# Nanobody changes at the surface of a polymorphic toxin domain

The starting design is a nanobody whose three binding loops (CDRs) lie across strands and loops of the target, a polymorphic toxin type 30 domain-containing protein from Actinomycetes. All structures and binding effects are computed, not measured, and may be mistaken.

Target sequence, possibly a single domain: MRALKPDPNGGAQKGIEYKRKDPETGNTVRLRVHDKDGTAPEGSNAANGDVYRISIGGRYQDEAGNLYHRQVHNPNSPNYNAAAANRTHIPWPSQHPLPY

Starting nanobody: EVQLQASGGGLVQAGGSLRLSCAASGRTDSVFSMAWFRQAPGKEREFVTAINILGQVLSYTDSVKGRFTISRDNAKNTVYLEMNSLKPEDTAVYYCATSVEVFPRNPYDEEEYNYWGQGTQVTVSS

Numbering is sequential along each chain, with no antibody scheme, and residues are the binder's unless assigned to the target. In CDR1, Thr28 and Asp29 hydrogen-bond around target Asp22, while Phe32 covers target Val29, Ile54 and Ile56. In CDR2, Leu54 rests against target Leu31 and Trp92. In CDR3, Phe103 meets target Tyr52, Trp92, Pro93 and His96. Each candidate is compared with the baseline, the best design so far.

## 1. Positions 26 and 29

With proline in place of Gly26 and glycine in place of Asp29, the binder is predicted to bind worse. It docks differently, and position 29 trades hydrogen bonds to target Asp22, Thr25 and Asn27 for a backbone bond to target Tyr52. Aspartate may anchor CDR1 despite the like charge nearby.

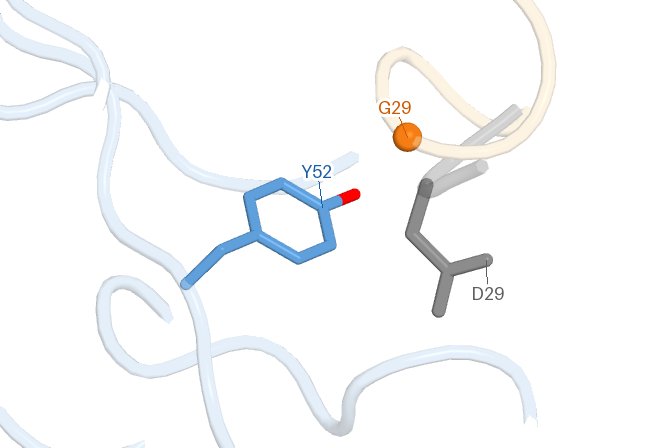
Glycine in place of Asp29 near target Tyr52, with the old binder laid onto the new pose (old side chain gray, new orange, target blue). Here and below, any dashes link polar atoms that lie close in one sampled model; a bond that most other predictions lack is treated as absent in the text.

## 2. Positions 26, 27 and 28

Tryptophan in place of Gly26, histidine in place of Arg27 and glutamine in place of Thr28 likely make a looser binder in the model. Trp26 reaches target Arg20 and Pro23, and His27 hydrogen-bonds to target Glu24. These gains apparently fail to offset Thr28's lost bonds to target Arg20 and Asp22.

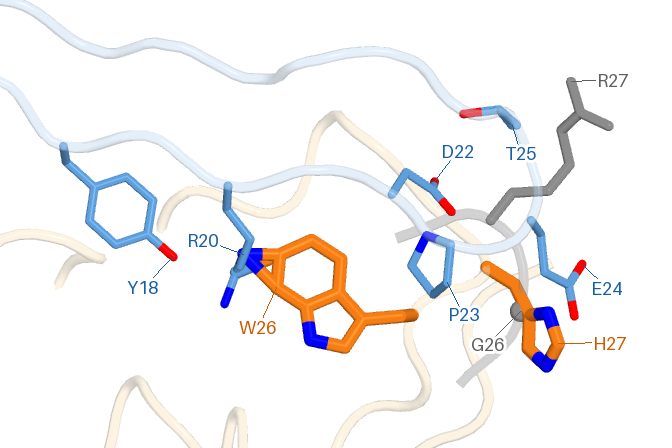
Trp26 and His27 beside target Arg20, Pro23 and Glu24.

## 3. Position 103

Glycine in place of Phe103 greatly weakens predicted binding. No reliable pose emerges. This lone change removes the ring lying against target Tyr52, Trp92, Pro93 and His96, suggesting that the patch needs a side chain to cover it.

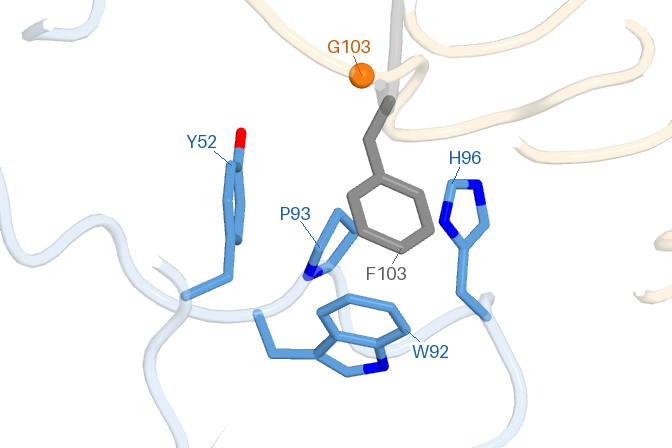
Glycine in place of Phe103, with target Tyr52, Trp92, Pro93 and His96.

## 4. Positions 29, 56 and 103

Alanine in place of Asp29, methionine in place of Gln56 and leucine in place of Phe103 hurt modelled binding badly. The pose is uncertain. Neither alanine nor methionine can reproduce the original side-chain hydrogen bonds, including Gln56's to the backbone of target Pro97.

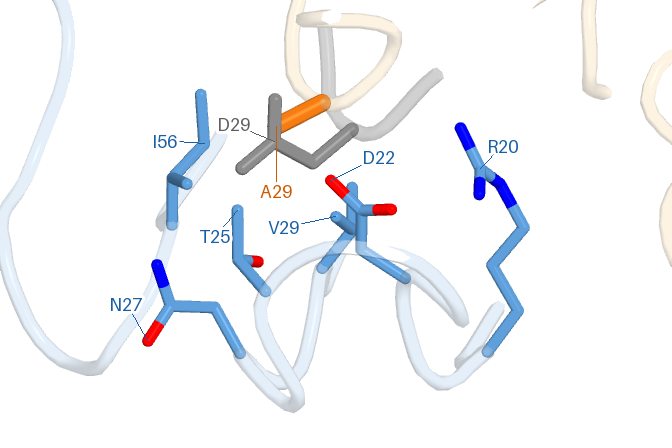
Alanine in place of Asp29, with target Asp22, Thr25 and Asn27.

## 5. Positions 53, 54 and 58

With glutamine in place of Ile53, isoleucine in place of Leu54 and lysine in place of Leu58, predicted affinity falls sharply. The binder cannot be placed with confidence. Nonpolar contacts with target Tyr18, Leu31 and Trp92 may suffer as CDR2 changes shape and becomes more polar.

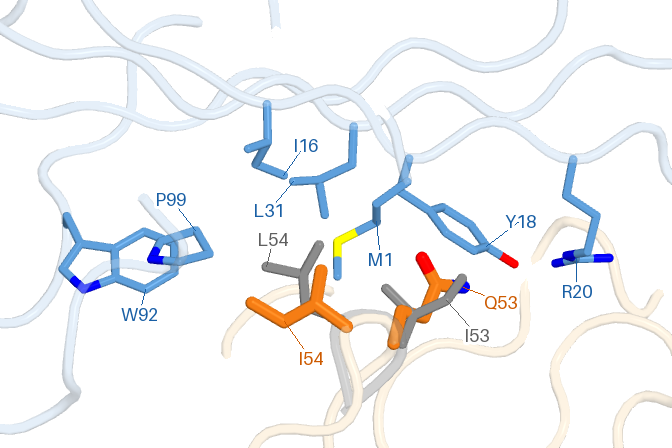
Gln53 and Ile54 laid onto the earlier pose, near target Tyr18, Leu31 and Trp92.

## 6. Positions 26, 32 and 58

Alanine in place of Gly26, leucine in place of Phe32 and tyrosine in place of Leu58 destabilize the modelled complex. Tyr58 settles against target His96, but the smaller Leu32 keeps only target Ile54, releasing target Val29 and Ile56. Thr28 and Asp29 also lose backbone hydrogen bonds.

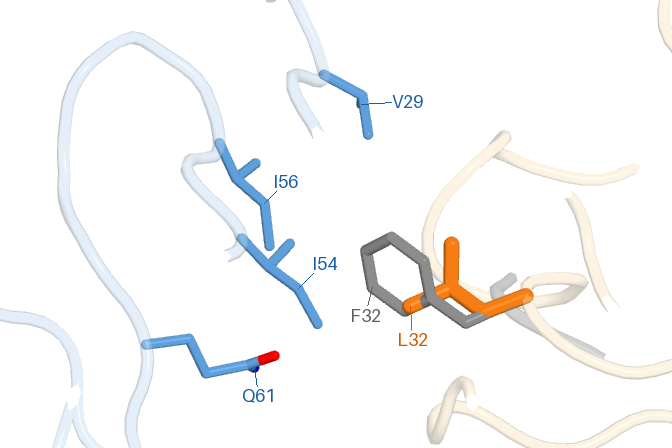
Leucine in place of Phe32, with target Val29, Ile54 and Ile56.

## 7. Position 101

With leucine in place of Glu101, the binder is predicted to bind better. Glutamate has no lasting contact, whereas leucine touches target Ala64, and Val100 gains a backbone hydrogen bond to target Gln61. Removing a negative charge near target Glu63 may also help. Leu101 joins the baseline.

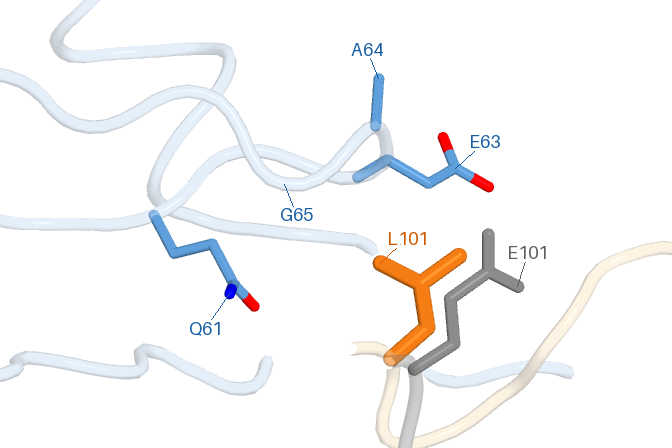
Leucine in place of Glu101, with target Gln61, Glu63 and Ala64.

## 8. Positions 26, 54 and 101

Tryptophan in place of Gly26, isoleucine in place of Leu54 and tryptophan in place of Leu101 likely make a much looser binder in the model. Each adds contact, yet hydrogen bonds from Thr28 to target Arg20 and Val100 to target Gln61 disappear. The added bulk may disturb the neighbouring backbone.

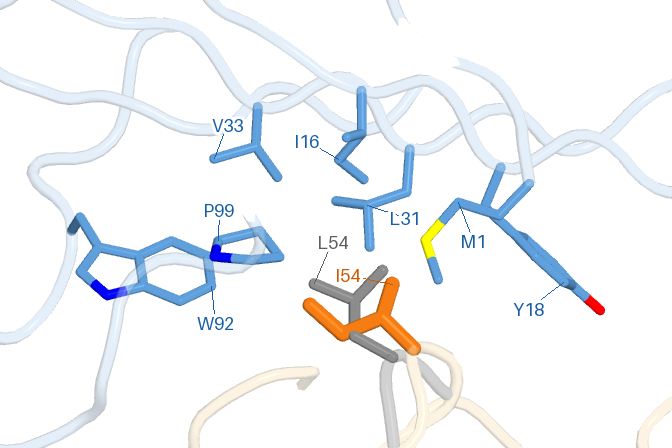
Isoleucine in place of Leu54, with target Met1, Leu31 and Trp92.

## 9. Positions 32 and 54

Tyrosine in place of Phe32 and valine in place of Leu54 strongly weaken predicted binding. Tyr32 hydrogen-bonds to target Gln61 but leaves target Ile56, and the shorter Val54 loses target Trp92. The Thr28 and Val100 bonds lost in candidate 8 vanish here too.

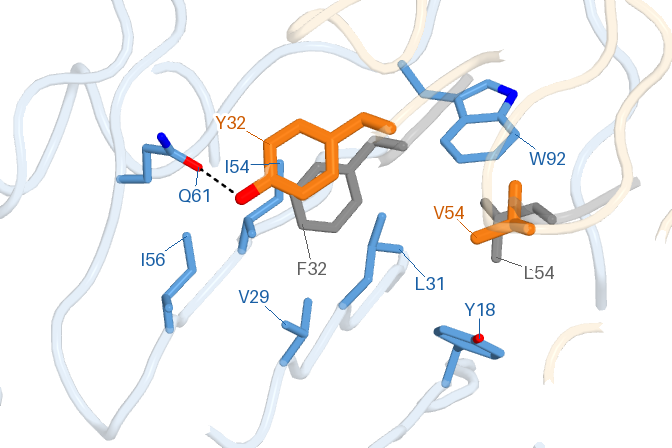
Tyr32 and Val54, with target Leu31, Ile56, Gln61 and Trp92.

## 10. Positions 101, 102 and 103

Tyrosine in place of Leu101, isoleucine in place of Val102 and isoleucine in place of Phe103 neither help nor hurt modelled binding appreciably. Tyr101 only grazes target Glu63. Ile103 gives up target Tyr52, while Ile102 retains it and adds target Leu31, perhaps compensating. The baseline stays.

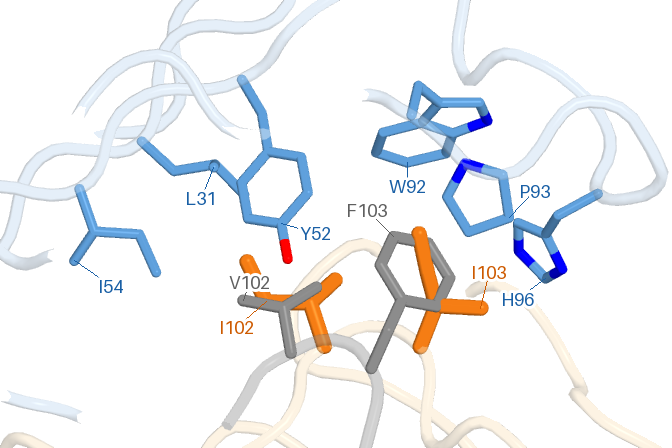
Ile102 and Ile103, with target Leu31, Tyr52, Trp92 and His96.

## 11. Positions 103 and 105

With glutamine in place of Phe103 and proline in place of Arg105, predicted affinity rises. Gln103 loses target Tyr52 but still covers target Trp92, Pro93 and His96, hydrogen-bonding to the histidine. Unlike the unengaged arginine, Pro105 meets target Pro93 and forms backbone hydrogen bonds with target Gln95 and His96, possibly by stiffening CDR3. Both are carried forward, their separate contributions unknown.

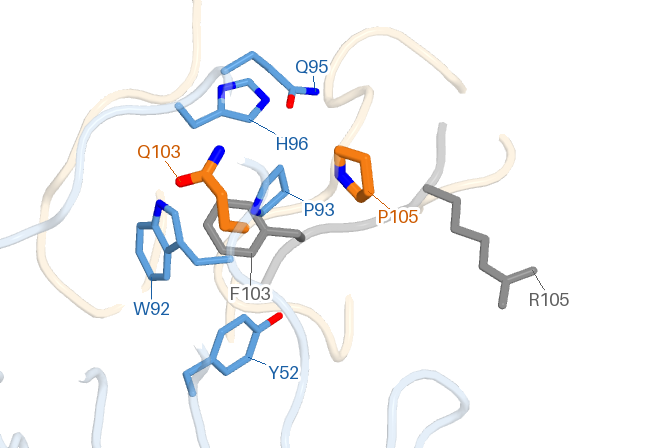
Gln103 and Pro105, with target Trp92, Pro93, Gln95 and His96.

## 12. Positions 29 and 54

Tyrosine in place of Asp29 and threonine in place of Leu54 severely destabilize the predicted complex. No dependable pose remains. Tyrosine probably cannot mimic aspartate's short bonds to target Thr25 and Asn27, and threonine seems poorly suited to Leu54's largely nonpolar site, now target Ile16, Tyr18, Leu31 and Pro99.

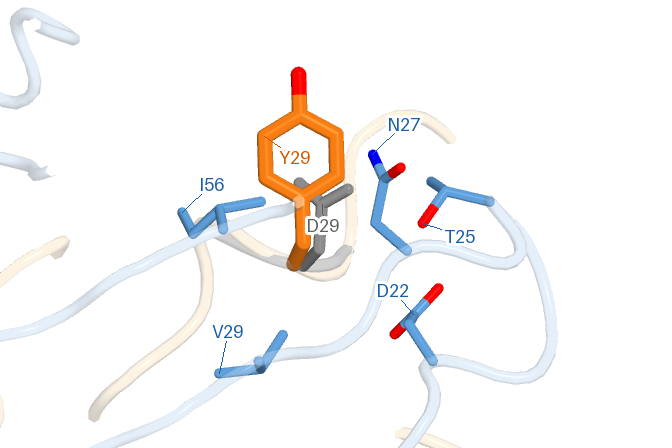
Tyrosine in place of Asp29, laid onto the earlier pose near target Asp22, Thr25 and Asn27.

## 13. Positions 29, 101 and 103

With tyrosine in place of Asp29, arginine in place of Leu101 and phenylalanine in place of Gln103, the binder is expected to bind far worse. The pose shifts, and hydrogen bonds to target Thr25, Asn27 and His96 are lost. Arg101 only brushes target Glu63 despite their opposite charges.

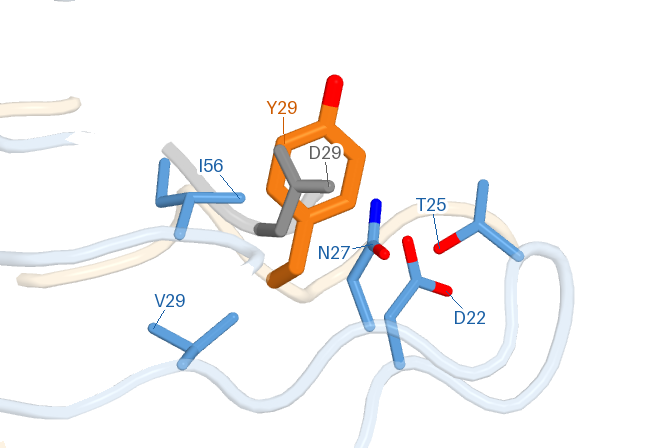
Tyrosine in place of Asp29, with target Asp22, Val29 and Ile56.

## 14. Positions 100 and 112

Leucine in place of Val100 and lysine in place of Glu112 likely leave modelled binding about as tight. Position 100 exchanges a backbone bond to target Gln61 and contact with target Gly65 for contact with target Ala64. Neither residue at 112 engages the target. The baseline stays.

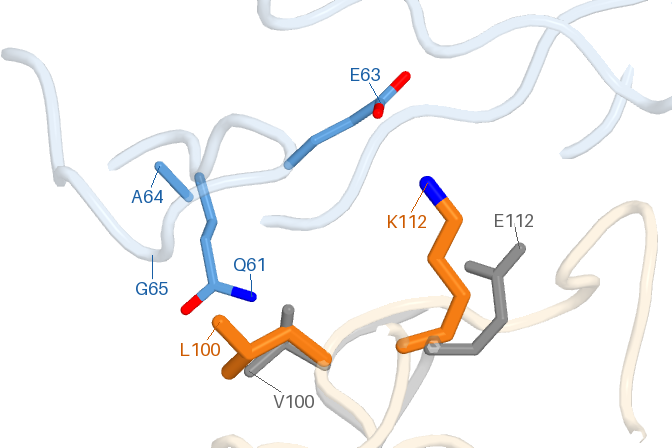
Leu100 and Lys112, with target Gln61, Ala64 and Gly65.

## 15. Positions 54, 56 and 103

Isoleucine in place of Leu54, serine in place of Gln56 and phenylalanine in place of Gln103 greatly weaken predicted binding. Ile54 leaves target Ile16 and Tyr18, the short Ser56 leaves target Pro99, and Phe103 cannot hydrogen-bond to target His96. The binder shifts, losing bonds from framework Asn74 and Asn77 around target Arg20.

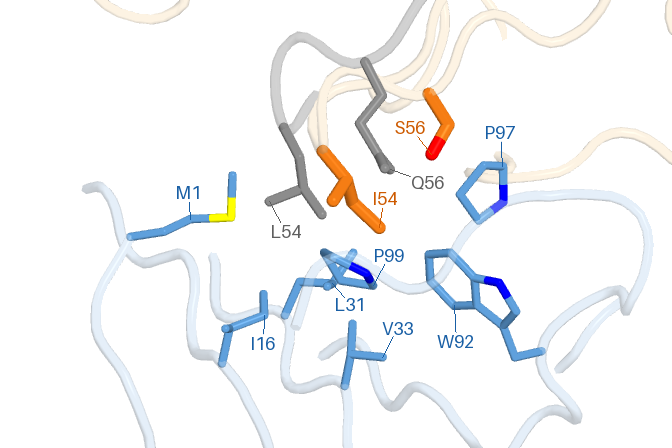
Ile54 and Ser56, with target Ile16, Leu31, Trp92 and Pro99.

## 16. Positions 100, 108 and 110

Leucine in place of Val100, arginine in place of Tyr108 and proline in place of Glu110 help modelled binding. Leu100 touches both target Ala64 and Gly65, while positions 108 and 110 still make no lasting contact. Since Leu100 brings no clear gain in candidate 14, the contacts do not fully explain this result. All three join the baseline.

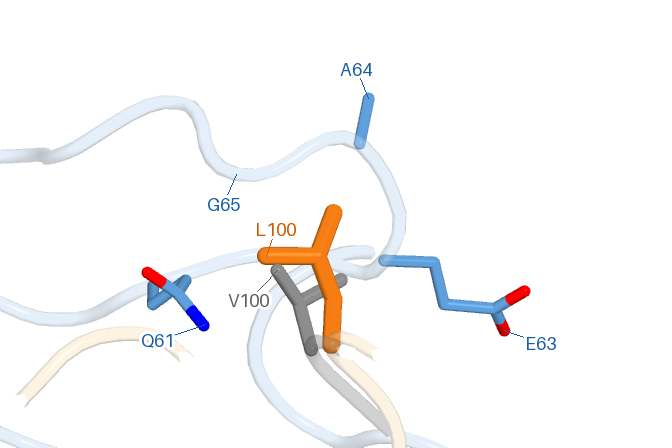
Leucine in place of Val100, with target Ala64 and Gly65.

## 17. Positions 32 and 101

With lysine in place of Phe32 and glutamate in place of Leu101, predicted affinity drops steeply. The pose becomes unreliable. Lysine would bring charge to nonpolar target Val29 and Ile54, and glutamate may be repelled by target Glu63.

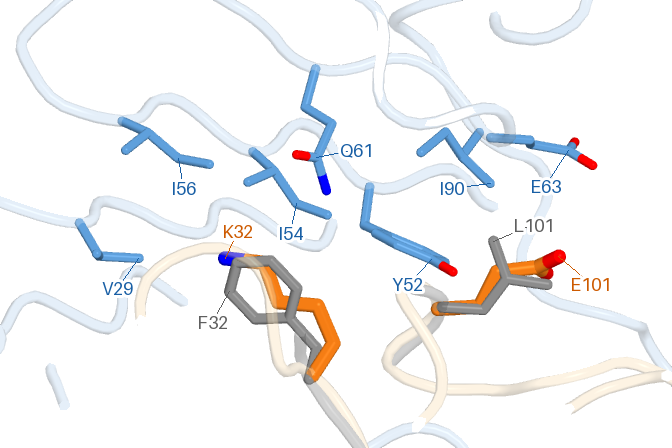
Lys32 and Glu101 laid onto the earlier pose, near target Val29, Ile54 and Glu63.

## 18. Positions 29 and 100

Serine in place of Asp29 and asparagine in place of Leu100 markedly destabilize the predicted complex. Ser29 touches only target Asp22, without aspartate's hydrogen bonds, and neighbouring CDR1 bonds also lapse. Asn100 bonds to the backbone of target Glu63 but abandons target Ala64 and Gly65.

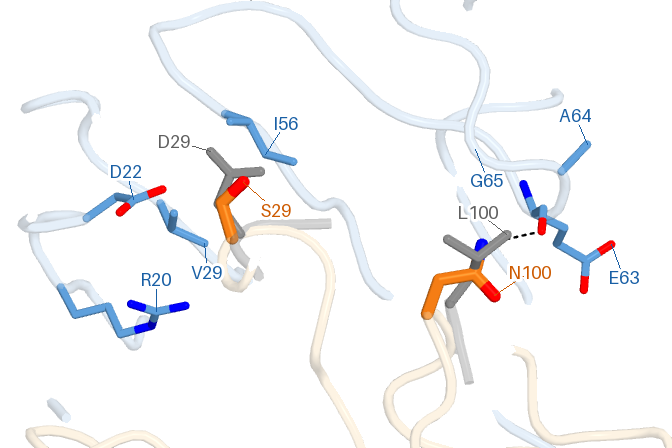
Ser29 and Asn100, with target Asp22, Glu63, Ala64 and Gly65.

## The resulting design

Candidate 16 is the best overall, with a confidently modelled interface and far better predicted binding than the start. It carries Leu100, Leu101, Gln103, Pro105, Arg108 and Pro110, all in CDR3.

Final nanobody: EVQLQASGGGLVQAGGSLRLSCAASGRTDSVFSMAWFRQAPGKEREFVTAINILGQVLSYTDSVKGRFTISRDNAKNTVYLEMNSLKPEDTAVYYCATSLLVQPPNPRDPEEYNYWGQGTQVTVSS

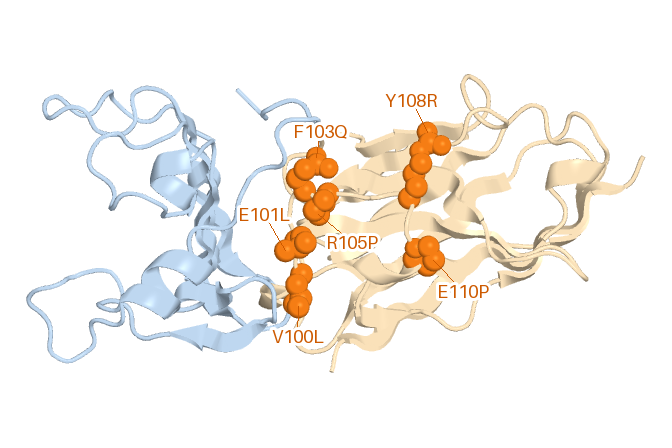
The final complex, with the target pale blue, the binder pale orange and side chains differing from the start as orange spheres.

## What the target wants

The predictions favor keeping small, polar Thr28 and Asp29 at the target's Asp22–Asn27 loop, Phe32 over target Val29 and Ile54, and Leu54 against target Ile16, Tyr18, Leu31 and Pro99. Every candidate replacing one of these fares worse, although always with other changes present. At position 54, the replacements all branch next to the backbone, a shape that may fit poorly.

In CDR3, the predictions favor leucine at 101 beside target Glu63 and Ala64, and Gln103 with Pro105 along target Trp92 to His96. Position 103 appears to need a substantial side chain, though not necessarily an aromatic one. The case for Leu100, Arg108 and Pro110 rests on their combination. The predictions argue against glycine at 103, glutamate at 101, charge on the nonpolar patches, and added bulk that costs existing hydrogen bonds.